# Designing an antibody Fv against a pyridoxamine 5'-phosphate oxidase domain protein

The target is a pyridoxamine 5'-phosphate oxidase N-terminal domain-containing protein from Micromonosporaceae. The site comprises a helix and neighbouring loops and strands, where arginines lie beside nonpolar side chains.

Target sequence: MRTGEQAIGAESDLCHVGHWLAEVQEATFRRARPATEGAYPPENRMSGPQLVAQLTSGRYGVLATSRTDGRPHAVPTGLVLHHRSVWLPVTGGAVRLANVAAHPWASVVMIEGDGPTHALVILEGPAVVDRPDQGVLRTARQEMSWASSWIRLSPEKVFSYAGSALRSA

Starting antibody Fv: VH: EVQLVQSGAEVKKPGESLKISCKGSGYDFTAYDIGWVRQMPGKGLEWMGIIYPDVSNTRYSPSFQGQVTISADKSISTAYLQWSSLKASDTAMYYCARTDYWFLNMEFWGQGTLVTVSS VL: DIQMTQSPSSLSASVGDRVTITCRASQSIYDDVNWYQQKPGKAPKLLIYAASKLQSGVPSRFSGSGSGTDFTLTISSLQPEDFATYYCQQDDETPYTFGQGTKVEVK

Here is the predicted structure of the unmutated complex.
């Protein structure tokens, strides 16, 4: 199947998400402390398309949340990029559900490779327990069929680093 | 076995309030969502809205937003559809159905509640 | 909102006929379509979900196909118990709209 308007619309949505992530990253570094900015040289920062590629890669990341008493909690996590959110699959009763209910903020870190192939993405933002629609469920029922709850992270900060072999696709 | 049992038929006058029920059994009520469907006499199926009991959220069709209230009481595994002021045009059969978690289809249906609104 | 347009509104058929009912969505909805059967005085019964997946307990003479905007329900050899009204429904995004229905009647 193909209708020109519908096919173009779906690609436009991914383009819009990529442009938005790049804008969030730009704003993030505009407000960053000098030490943080220096750790992520502008030439090593990922483009919007590269950020989308990383977030749709199917690789695991690490989800960090805060316990009620402030102690950190970090676990491996899959993720699904859908519109302007990252959806994180969760088993019912998991500690991270209670953490985001009490402290609605989370961080996701994706790391791979080394040296020239090093790739890093950090997303930070508000996080809530929520119910996904078909845009998430189509992927999840094939790859994350164990998930009984979901956390939705809305990125407000984006940091990234691409090694020399990955830059400027 | 999964069952959805709806409250009995109602005969009402315009302007009266009404709350009809849909009781689920044979499954974890909070793990699945409940949708409501209207069928006016001789007409097709109309999706009214859905309630997500585990997070207490609702979504309504625009045609029904502000016209009805969908709610649930998890402690007794029951969903509700409510009018504050019935109209003659509300005369219809009303179904509840359990929506599948993954595929969002309506696999299990209540038997229906006939609501008749006449002066 | 996503509109679902069924065709035809009604049809007449004989036992043994191949029956085809179509449903068109106003925008691409992948395979997010369900098909239901309803007999007079009864609640709808799910036949097909995800455009082509046969619900448990539904006879294999029922099949669904399509993706994107155009979807088809087929009954390969109509049986006496298949005279009913059929509805498509999209579940891609709320409101999860139904088609207007197709009544299958005895010829």
């Amino acid at each position: 199947m193909r209708t020109g308007e519908q096919a173009i619309g779906a690609e436009s949505d991914l383009c819009h998400v990529g442009h938005w992530l790049a804008e969030v990253q730009e704003a993030t570094f505009r407000r960053a402390r000098p030490a943080t900015e220096g750790a992520y040289p502008p030439e090593n920062r990922m483009s919007g398309p590269q950020l989308v590629a990383q977030l749709t890669s199917g690789r695991y990341g690490v989800l960090a949340t805060s316990r009620t008493d402030g102690r950190p909690h970090a676990v491996p996590t899959g993720l699904v990029l859908h519109h302007r959110s990252v959806w994180l699959p969760v088993t019912g009763g998991a500690v991270r559900l209670a953490n985001v209910a009490a402290h609605p903020w989370a961080s996701v870190v994706m790391i791979e490779g080394d040296g020239p192939t090093h790739a890093l993405v950090i997303l930070e933002g508000p996080a809530v327990v929520d119910r996904p629609d078909q845009g998430v469920l189509r992927t999840a029922r094939q790859e994350m069929s164990w998930a009984s709850s979901w956390i939705r992270l809305s990125p407000e900060k984006v940091f990234s680093y691409a090694g020399s072999a990955l830059r400027s696709a | 076995e999964v069952q959805l049992v709806q409250s009995g038929a109602e005969v009402k006058k315009p302007g009266e309030s009404l709350k009809i029920s849909c009781k689920g059994s044979g499954y974890d009520f909070t793990a699945y969502d409940i949708g409501w469907v209207r069928q006016m006499p001789g007409k097709g199926l109309e999706w009214m809205g859905i309630i997500y009991p585990d997070v207490s959220n609702t979504r309504y069709s625009p045609s029904f937003q502000g016209q009805v209230t969908i709610s649930a009481d998890k402690s007794i595994s029951t969903a509700y559809l409510q009018w504050s002021s019935l109209k003659a045009s509300d005369t219809a059969m009303y179904y509840c159905a359990r929506t599948d978690y993954w595929f969002l289809n309506m696999e299990f249906w209540g038997q229906g509640t006939l609501v008749t609104v006449s002066s | 909102d996503i509109q679902m347009t069924q065709s035809p509104s009604s049809l007449s058929a004989s036992v043994g006929d191949r029956v085809t009912i179509t449903c068109r969505a106003s925008q691409s909805i992948y395979d997010d379509v369900n098909w239901y059967q309803q007999k007079p005085g009864k609640a709808p019964k799910l036949l097909i979900y995800a455009a082509s997946k046969l619900q448990s307990g539904v006879p294999s003479r029922f099949s669904g196909s399509g993706s994107g905007t155009d979807f088809t329900l087929t009954i390969s050899s109509l049986q006496p118990e298949d005279f009913a009204t059929y509805y498509c429904q999209q579940d891609d995004e709320t409101p999860y709209t139904f088609g207007q229905g197709t009544k299958v009647e005895v010829k």

H: and L: mark the antibody's heavy and light chains, and target residues have no prefix. Numbering runs sequentially along each chain. All structures and binding effects here are computed, and only experiments could confirm them.

In the starting design, our first lead, CDR-H3 lies against helix residues Q134, L137 and R141. On either side, aspartates form salt bridges: H:D33 with R131, and L:D32 and L:D92 with R138.

1. With H:Y52E in CDR-H2 and L:Y30T in CDR-L1, computed binding goes down sharply. The tyrosines rest against R131 and R138, respectively, and the candidate has no reliable placement on the target. Aromatic rings offer arginine a broad surface, which these replacements probably cannot match.

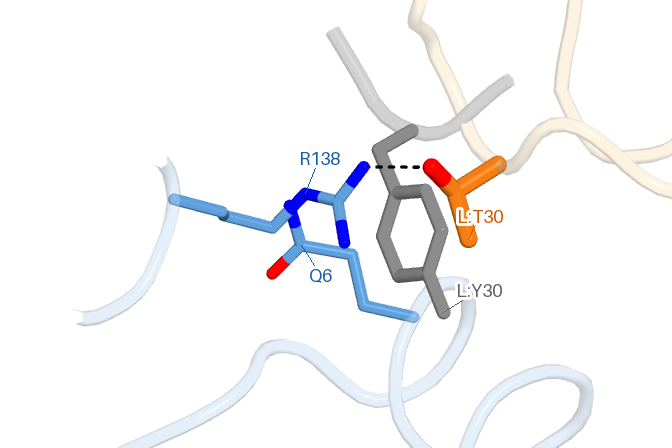
L:Y30T near Q6 and R138, with the old side chain gray, the new one orange and target residues blue. These views use one predicted model apiece and draw its polar contacts as dashes; the text goes by what most predictions agree on, which may be fewer bonds.

2. Combining H:D33R, H:Y101W and L:D31N makes the modelled interaction weaker. In the current lead, H:D33 pairs with R131, H:Y101 hydrogen-bonds to W150 and the S148 backbone, and L:D31 has no steady contact. The new arrangement is uncertain, but an arginine facing R131 would plausibly repel it.

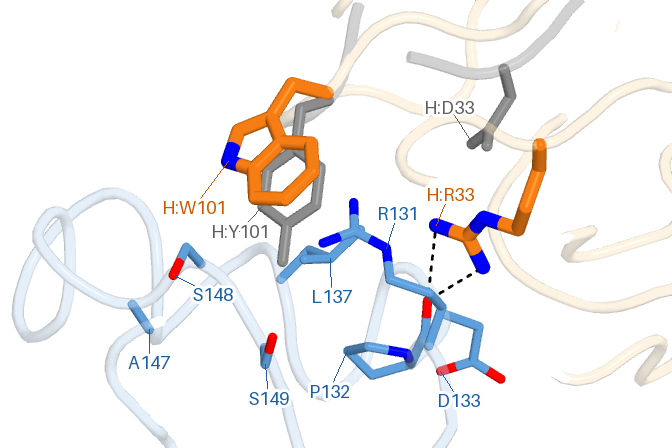
H:Y101W and H:D33R with target residues including R131, A147 and S148.

3. H:Y101F and H:W102S, both in CDR-H3, leave computed binding about level. Phenylalanine lacks the tyrosine's hydrogen bonds but lies against A147 and S148. Serine gives up tryptophan's packing on L137, A140, R141 and S145 while keeping the backbone hydrogen bond to R141. The antibody shifts, losing the H:F103 bond to Q134, and new light-chain contacts with Q6 and Q134 may compensate. Neither change is kept.

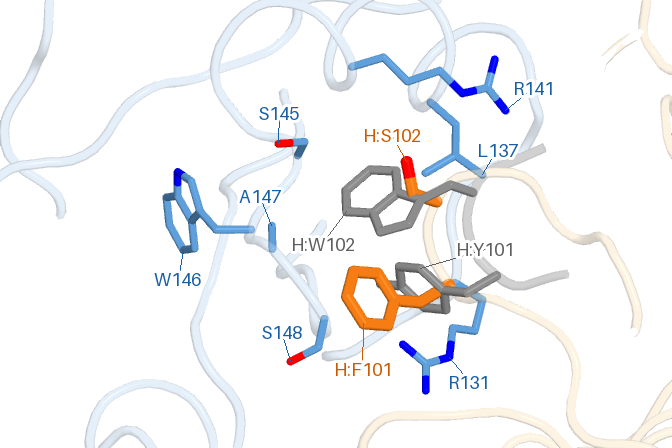
H:W102S and H:Y101F with target residues including L137, R141 and S148.

4. The candidate carrying H:W102F and L:D91Y comes out far behind in the prediction. It shrinks the ring lying against the helix and replaces a CDR-L3 hydrogen-bond partner of Q134, and no dependable pose emerges. Since the previous candidate tolerates serine at H:102, crowding by the new tyrosine is a reasonable suspect.

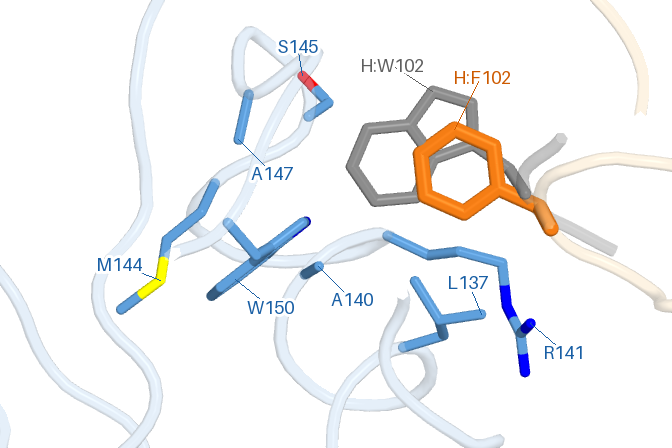
H:W102F with target residues including L137, A140, R141 and S145.

5. H:F103V and L104S on the same heavy chain make the modelled interaction much weaker. H:F103 normally lies against R141 and bonds to Q134 through its backbone, while H:L104 covers Q134 and L137. The new contacts are unresolved, but smaller side chains probably leave this face of the helix poorly covered.

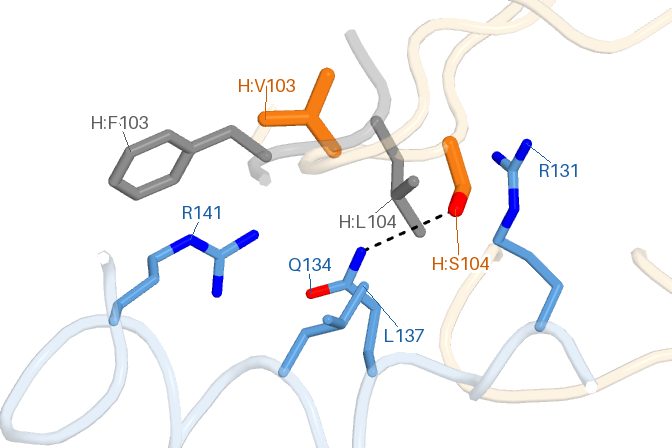
H:L104S and H:F103V beside R131, Q134, L137 and R141.

6. Pairing H:F103E with L:D92Y sends computed binding down. The ring against R141 and one salt-bridge partner of R138 are removed together, and the candidate cannot be placed confidently. Glutamate could in principle pair with R141, but any such benefit appears insufficient.

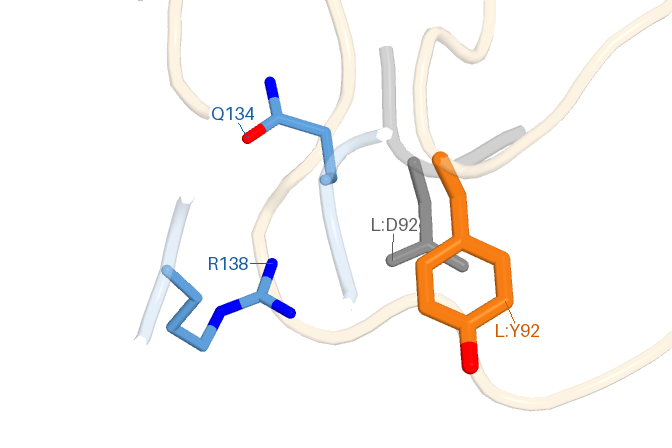
L:D92Y beside Q134 and R138.

7. H:D33W, H:Y101G and L:D91S together fall far behind in the prediction. The original side chains make polar contacts with R131, S148, W150 and Q134, and glycine may also loosen CDR-H3. Without a trustworthy pose or separate tests, the loss cannot be assigned to one change.

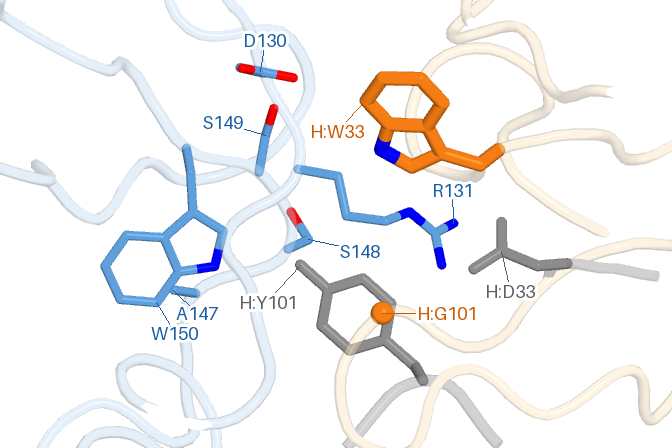
H:Y101G and H:D33W with target residues including R131, S148 and W150.

8. With H:F103D and L:D91E, the modelled interaction gets much weaker. An acid again replaces the ring against R141, while the side chain bonding to Q134 grows by one carbon. The geometry is uncertain, but as in candidate 6, negative charge seems a poor substitute for packing at H:103.

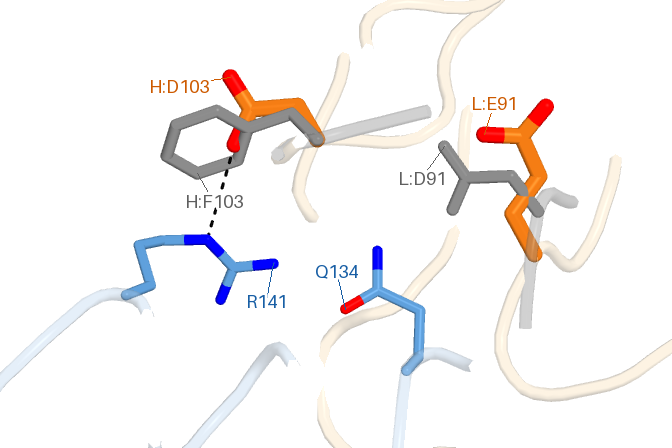
H:F103D and L:D91E beside Q134 and R141.

9. H:D54F and H:Y101N come out ahead in the prediction, and this candidate becomes the current lead. In CDR-H2, an aspartate that only grazes R131 gives way to a phenylalanine against V129, a good nonpolar match. H:N101 exchanges the tyrosine's contacts for a hydrogen bond to R131. The H:A31 backbone also bonds to R131, and H:Y52 gains contact with D130. Either change, or both, could account for the gain.

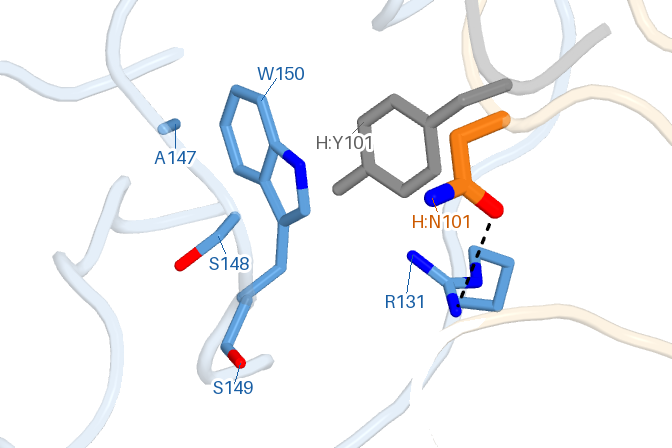
H:Y101N with target residues including R131, S148 and W150.

10. After L:D91G and L:E93R in CDR-L3, computed binding is essentially unchanged. Glycine loses the side-chain hydrogen bond to Q134, but the backbones of H:W102 and L:D92 gain bonds to that residue. L:R93 reaches D133, whereas the glutamate had no steady partner. These exchanges may cancel out, and the current lead stays.

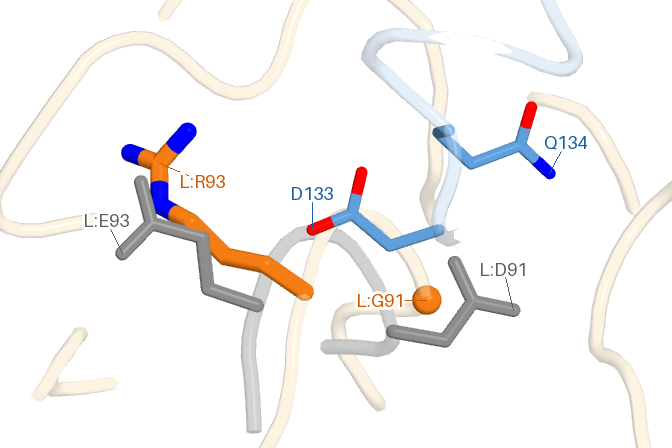
L:D91G and L:E93R beside D133 and Q134.

11. H:Y32L with L:D32F weakens the modelled interaction. Either residue at H:32 only brushes R131. At L:32, phenylalanine touches Q134 and R138 but cannot reproduce aspartate's hydrogen bond and salt bridge. R138 also loses its contacts with L:Y30 and L:D92, suggesting that the bulky ring disturbs its neighbours.

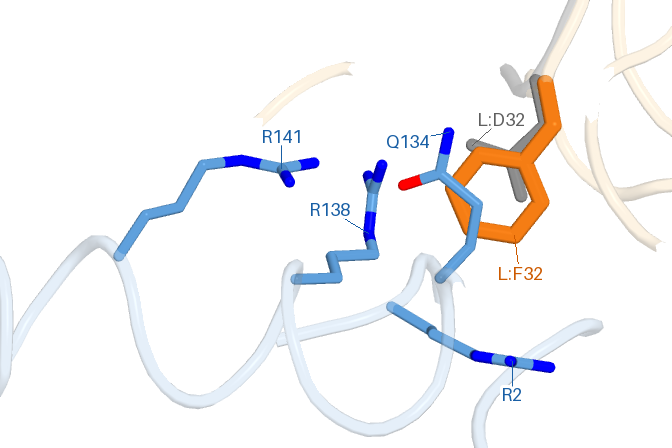
L:D32F beside R2, Q134, R138 and R141.

12. With H:D33E, H:T99V and L:E93R, computed binding goes up, and all three join the current lead. H:E33 still lies against R131 but lacks the salt bridge, and the other two positions have no steady target contact before or after. H:N101 gains packing and a backbone hydrogen bond to R131 as H:A31 loses its own bond. These contacts do not clearly explain the improvement.

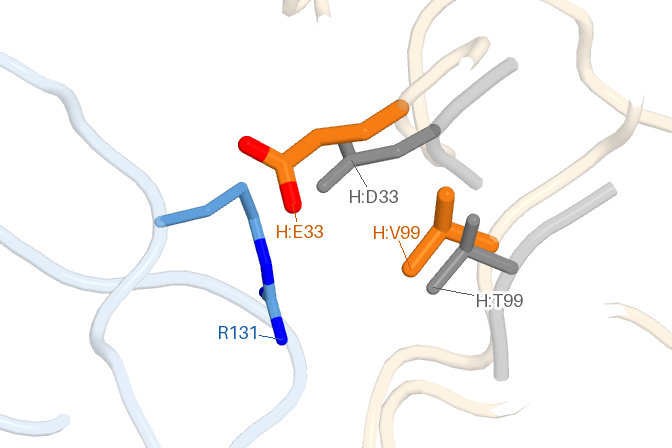
H:D33E and H:T99V with R131.

13. The combination of H:V55L, L:D32K and L:Y96P lands far behind in the prediction. In the current lead, H:V55 touches V129, L:D32 engages Q134 and R138, and L:Y96 skims D133. No reliable complex emerges. Lysine may repel R138, although proline distorting CDR-L3 or leucine crowding V129 could also contribute.

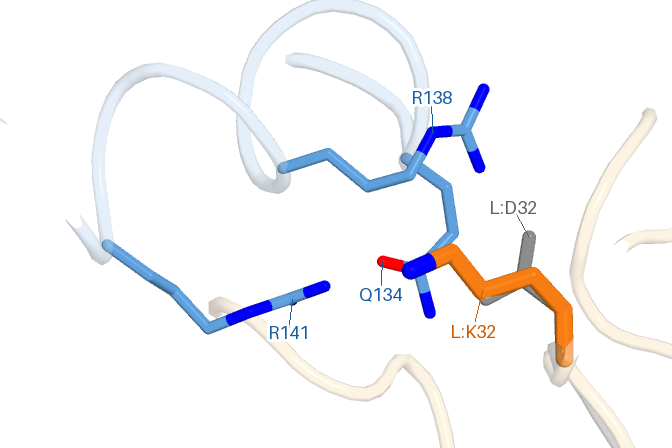
L:D32K, overlaid on the earlier design's pose, beside Q134, R138 and R141.

14. H:F103Y and H:L104Q drive computed binding steeply down. The original pair covers R141, D133, Q134 and L137, and the replacements cannot be positioned with confidence. Both add polarity without greatly altering size, which suggests that this part of CDR-H3 needs to be nonpolar.

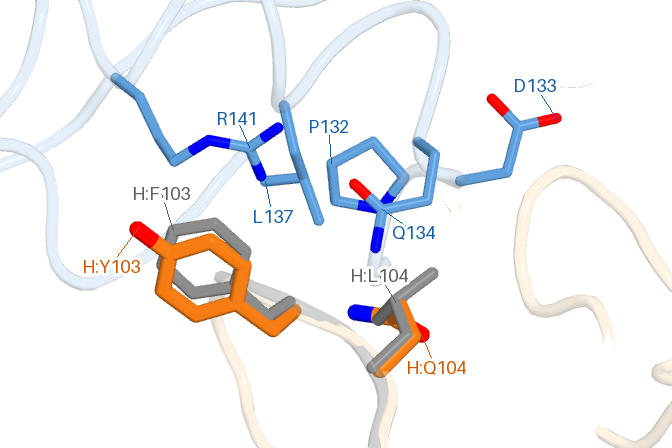
H:L104Q and H:F103Y with target residues including Q134, L137 and R141.

15. With H:W102K, H:F103W and L:Y30E, the modelled interaction gets weaker. H:W103 preserves the phenylalanine's contacts, and L:E30 adds a salt bridge to R138. Lysine bonds to the S145 backbone but loses tryptophan's broad packing. The antibody also shifts, breaking the hydrogen bond from H:N57 and the salt bridge from H:R59 to D130. Given candidate 3, these wider losses may matter more than the missing tryptophan itself.

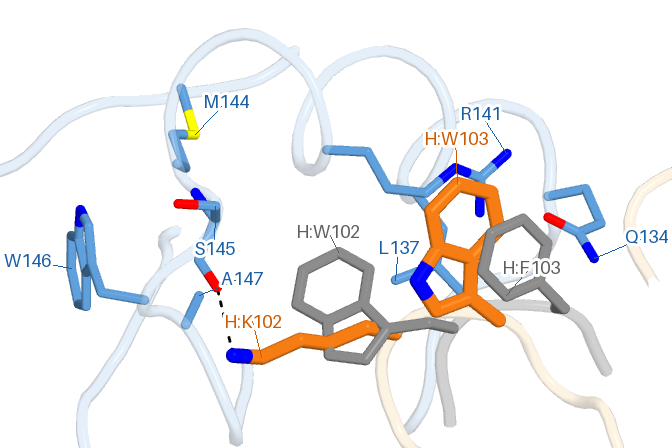
H:W102K and H:F103W with target residues including Q134, R141 and S145.

16. H:Y52N and L:D92Y put the candidate far behind in the prediction. They remove the ring against D130 and R131 and an acid paired with R138, leaving the pose uncertain. This echoes candidates 1 and 6, although neither position is ever changed alone.

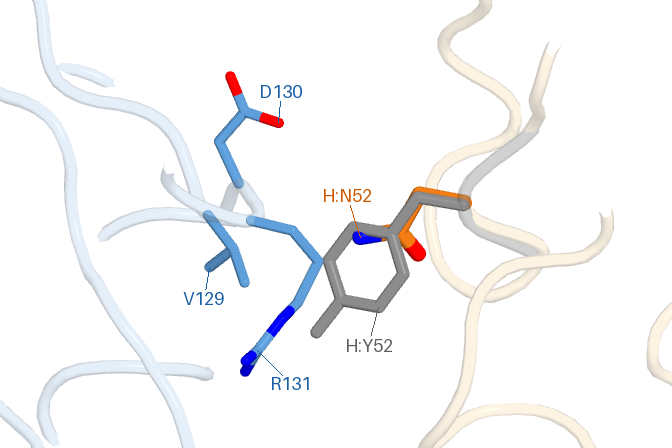
H:Y52N, overlaid on the earlier design's pose, beside V129, D130 and R131.

17. L:D32S with L:D91G makes the modelled interaction stronger, and both changes are kept. The smaller residues give up two hydrogen bonds to Q134 and a salt bridge to R138, retaining only glancing contact. In return, the H:W102 and L:D92 backbones bond to Q134, and L:R93 meets D133. The extra room may allow a closer fit. The same contacts appear in candidate 10 without a net gain, however, so glycine alone cannot take the credit.

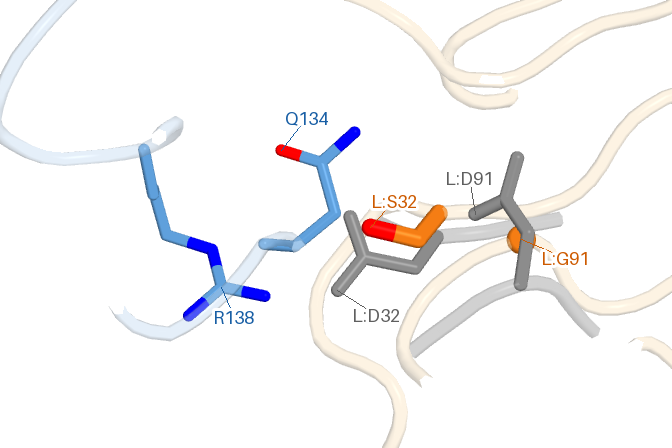
L:D32S and L:D91G beside Q134 and R138.

Candidate 17 is the best design overall, far ahead of the start in the prediction and with a confidently modelled interface. It carries H:D33E, H:D54F, H:T99V, H:Y101N, L:D32S, L:D91G and L:E93R.

Final sequence: VH: EVQLVQSGAEVKKPGESLKISCKGSGYDFTAYEIGWVRQMPGKGLEWMGIIYPFVSNTRYSPSFQGQVTISADKSISTAYLQWSSLKASDTAMYYCARVDNWFLNMEFWGQGTLVTVSS VL: DIQMTQSPSSLSASVGDRVTITCRASQSIYDSVNWYQQKPGKAPKLLIYAASKLQSGVPSRFSGSGSGTDFTLTISSLQPEDFATYYCQQGDRTPYTFGQGTKVEVK

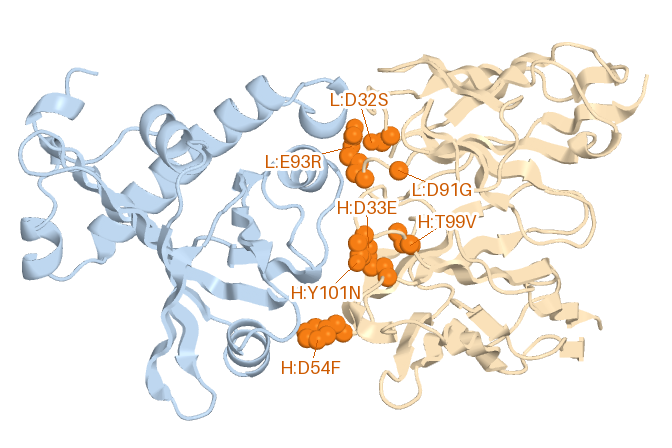
The final complex, with the target pale blue, the antibody pale orange and side chains that differ from the start as orange spheres.

Because every candidate combines changes, the target's preferences at single positions are inferences. The predictions favor a nonpolar CDR-H3 surface against the helix, with phenylalanine at H:103 on R141 and leucine at H:104 on Q134 and L137. H:W102 adds broad packing, though serine is tolerated there in one combination.

Along V129 to R131, they favor nonpolar H:F54 and H:V55 against the valine, aromatic H:Y52 across D130 and R131, and polar H:N57 and H:R59 as partners for D130. R131 is well served by an acid at H:33 and asparagine at H:101. On the light chain, they favor L:Y30 and acidic L:D92 against R138, with small residues at L:32 and L:91 leaving room for backbone hydrogen bonds to Q134.

The predictions argue against smaller or more polar residues at H:103 and H:104, positive charge at H:33 or L:32, bulky rings at L:32 or L:91, and loss of the H:52 ring or the L:92 acid.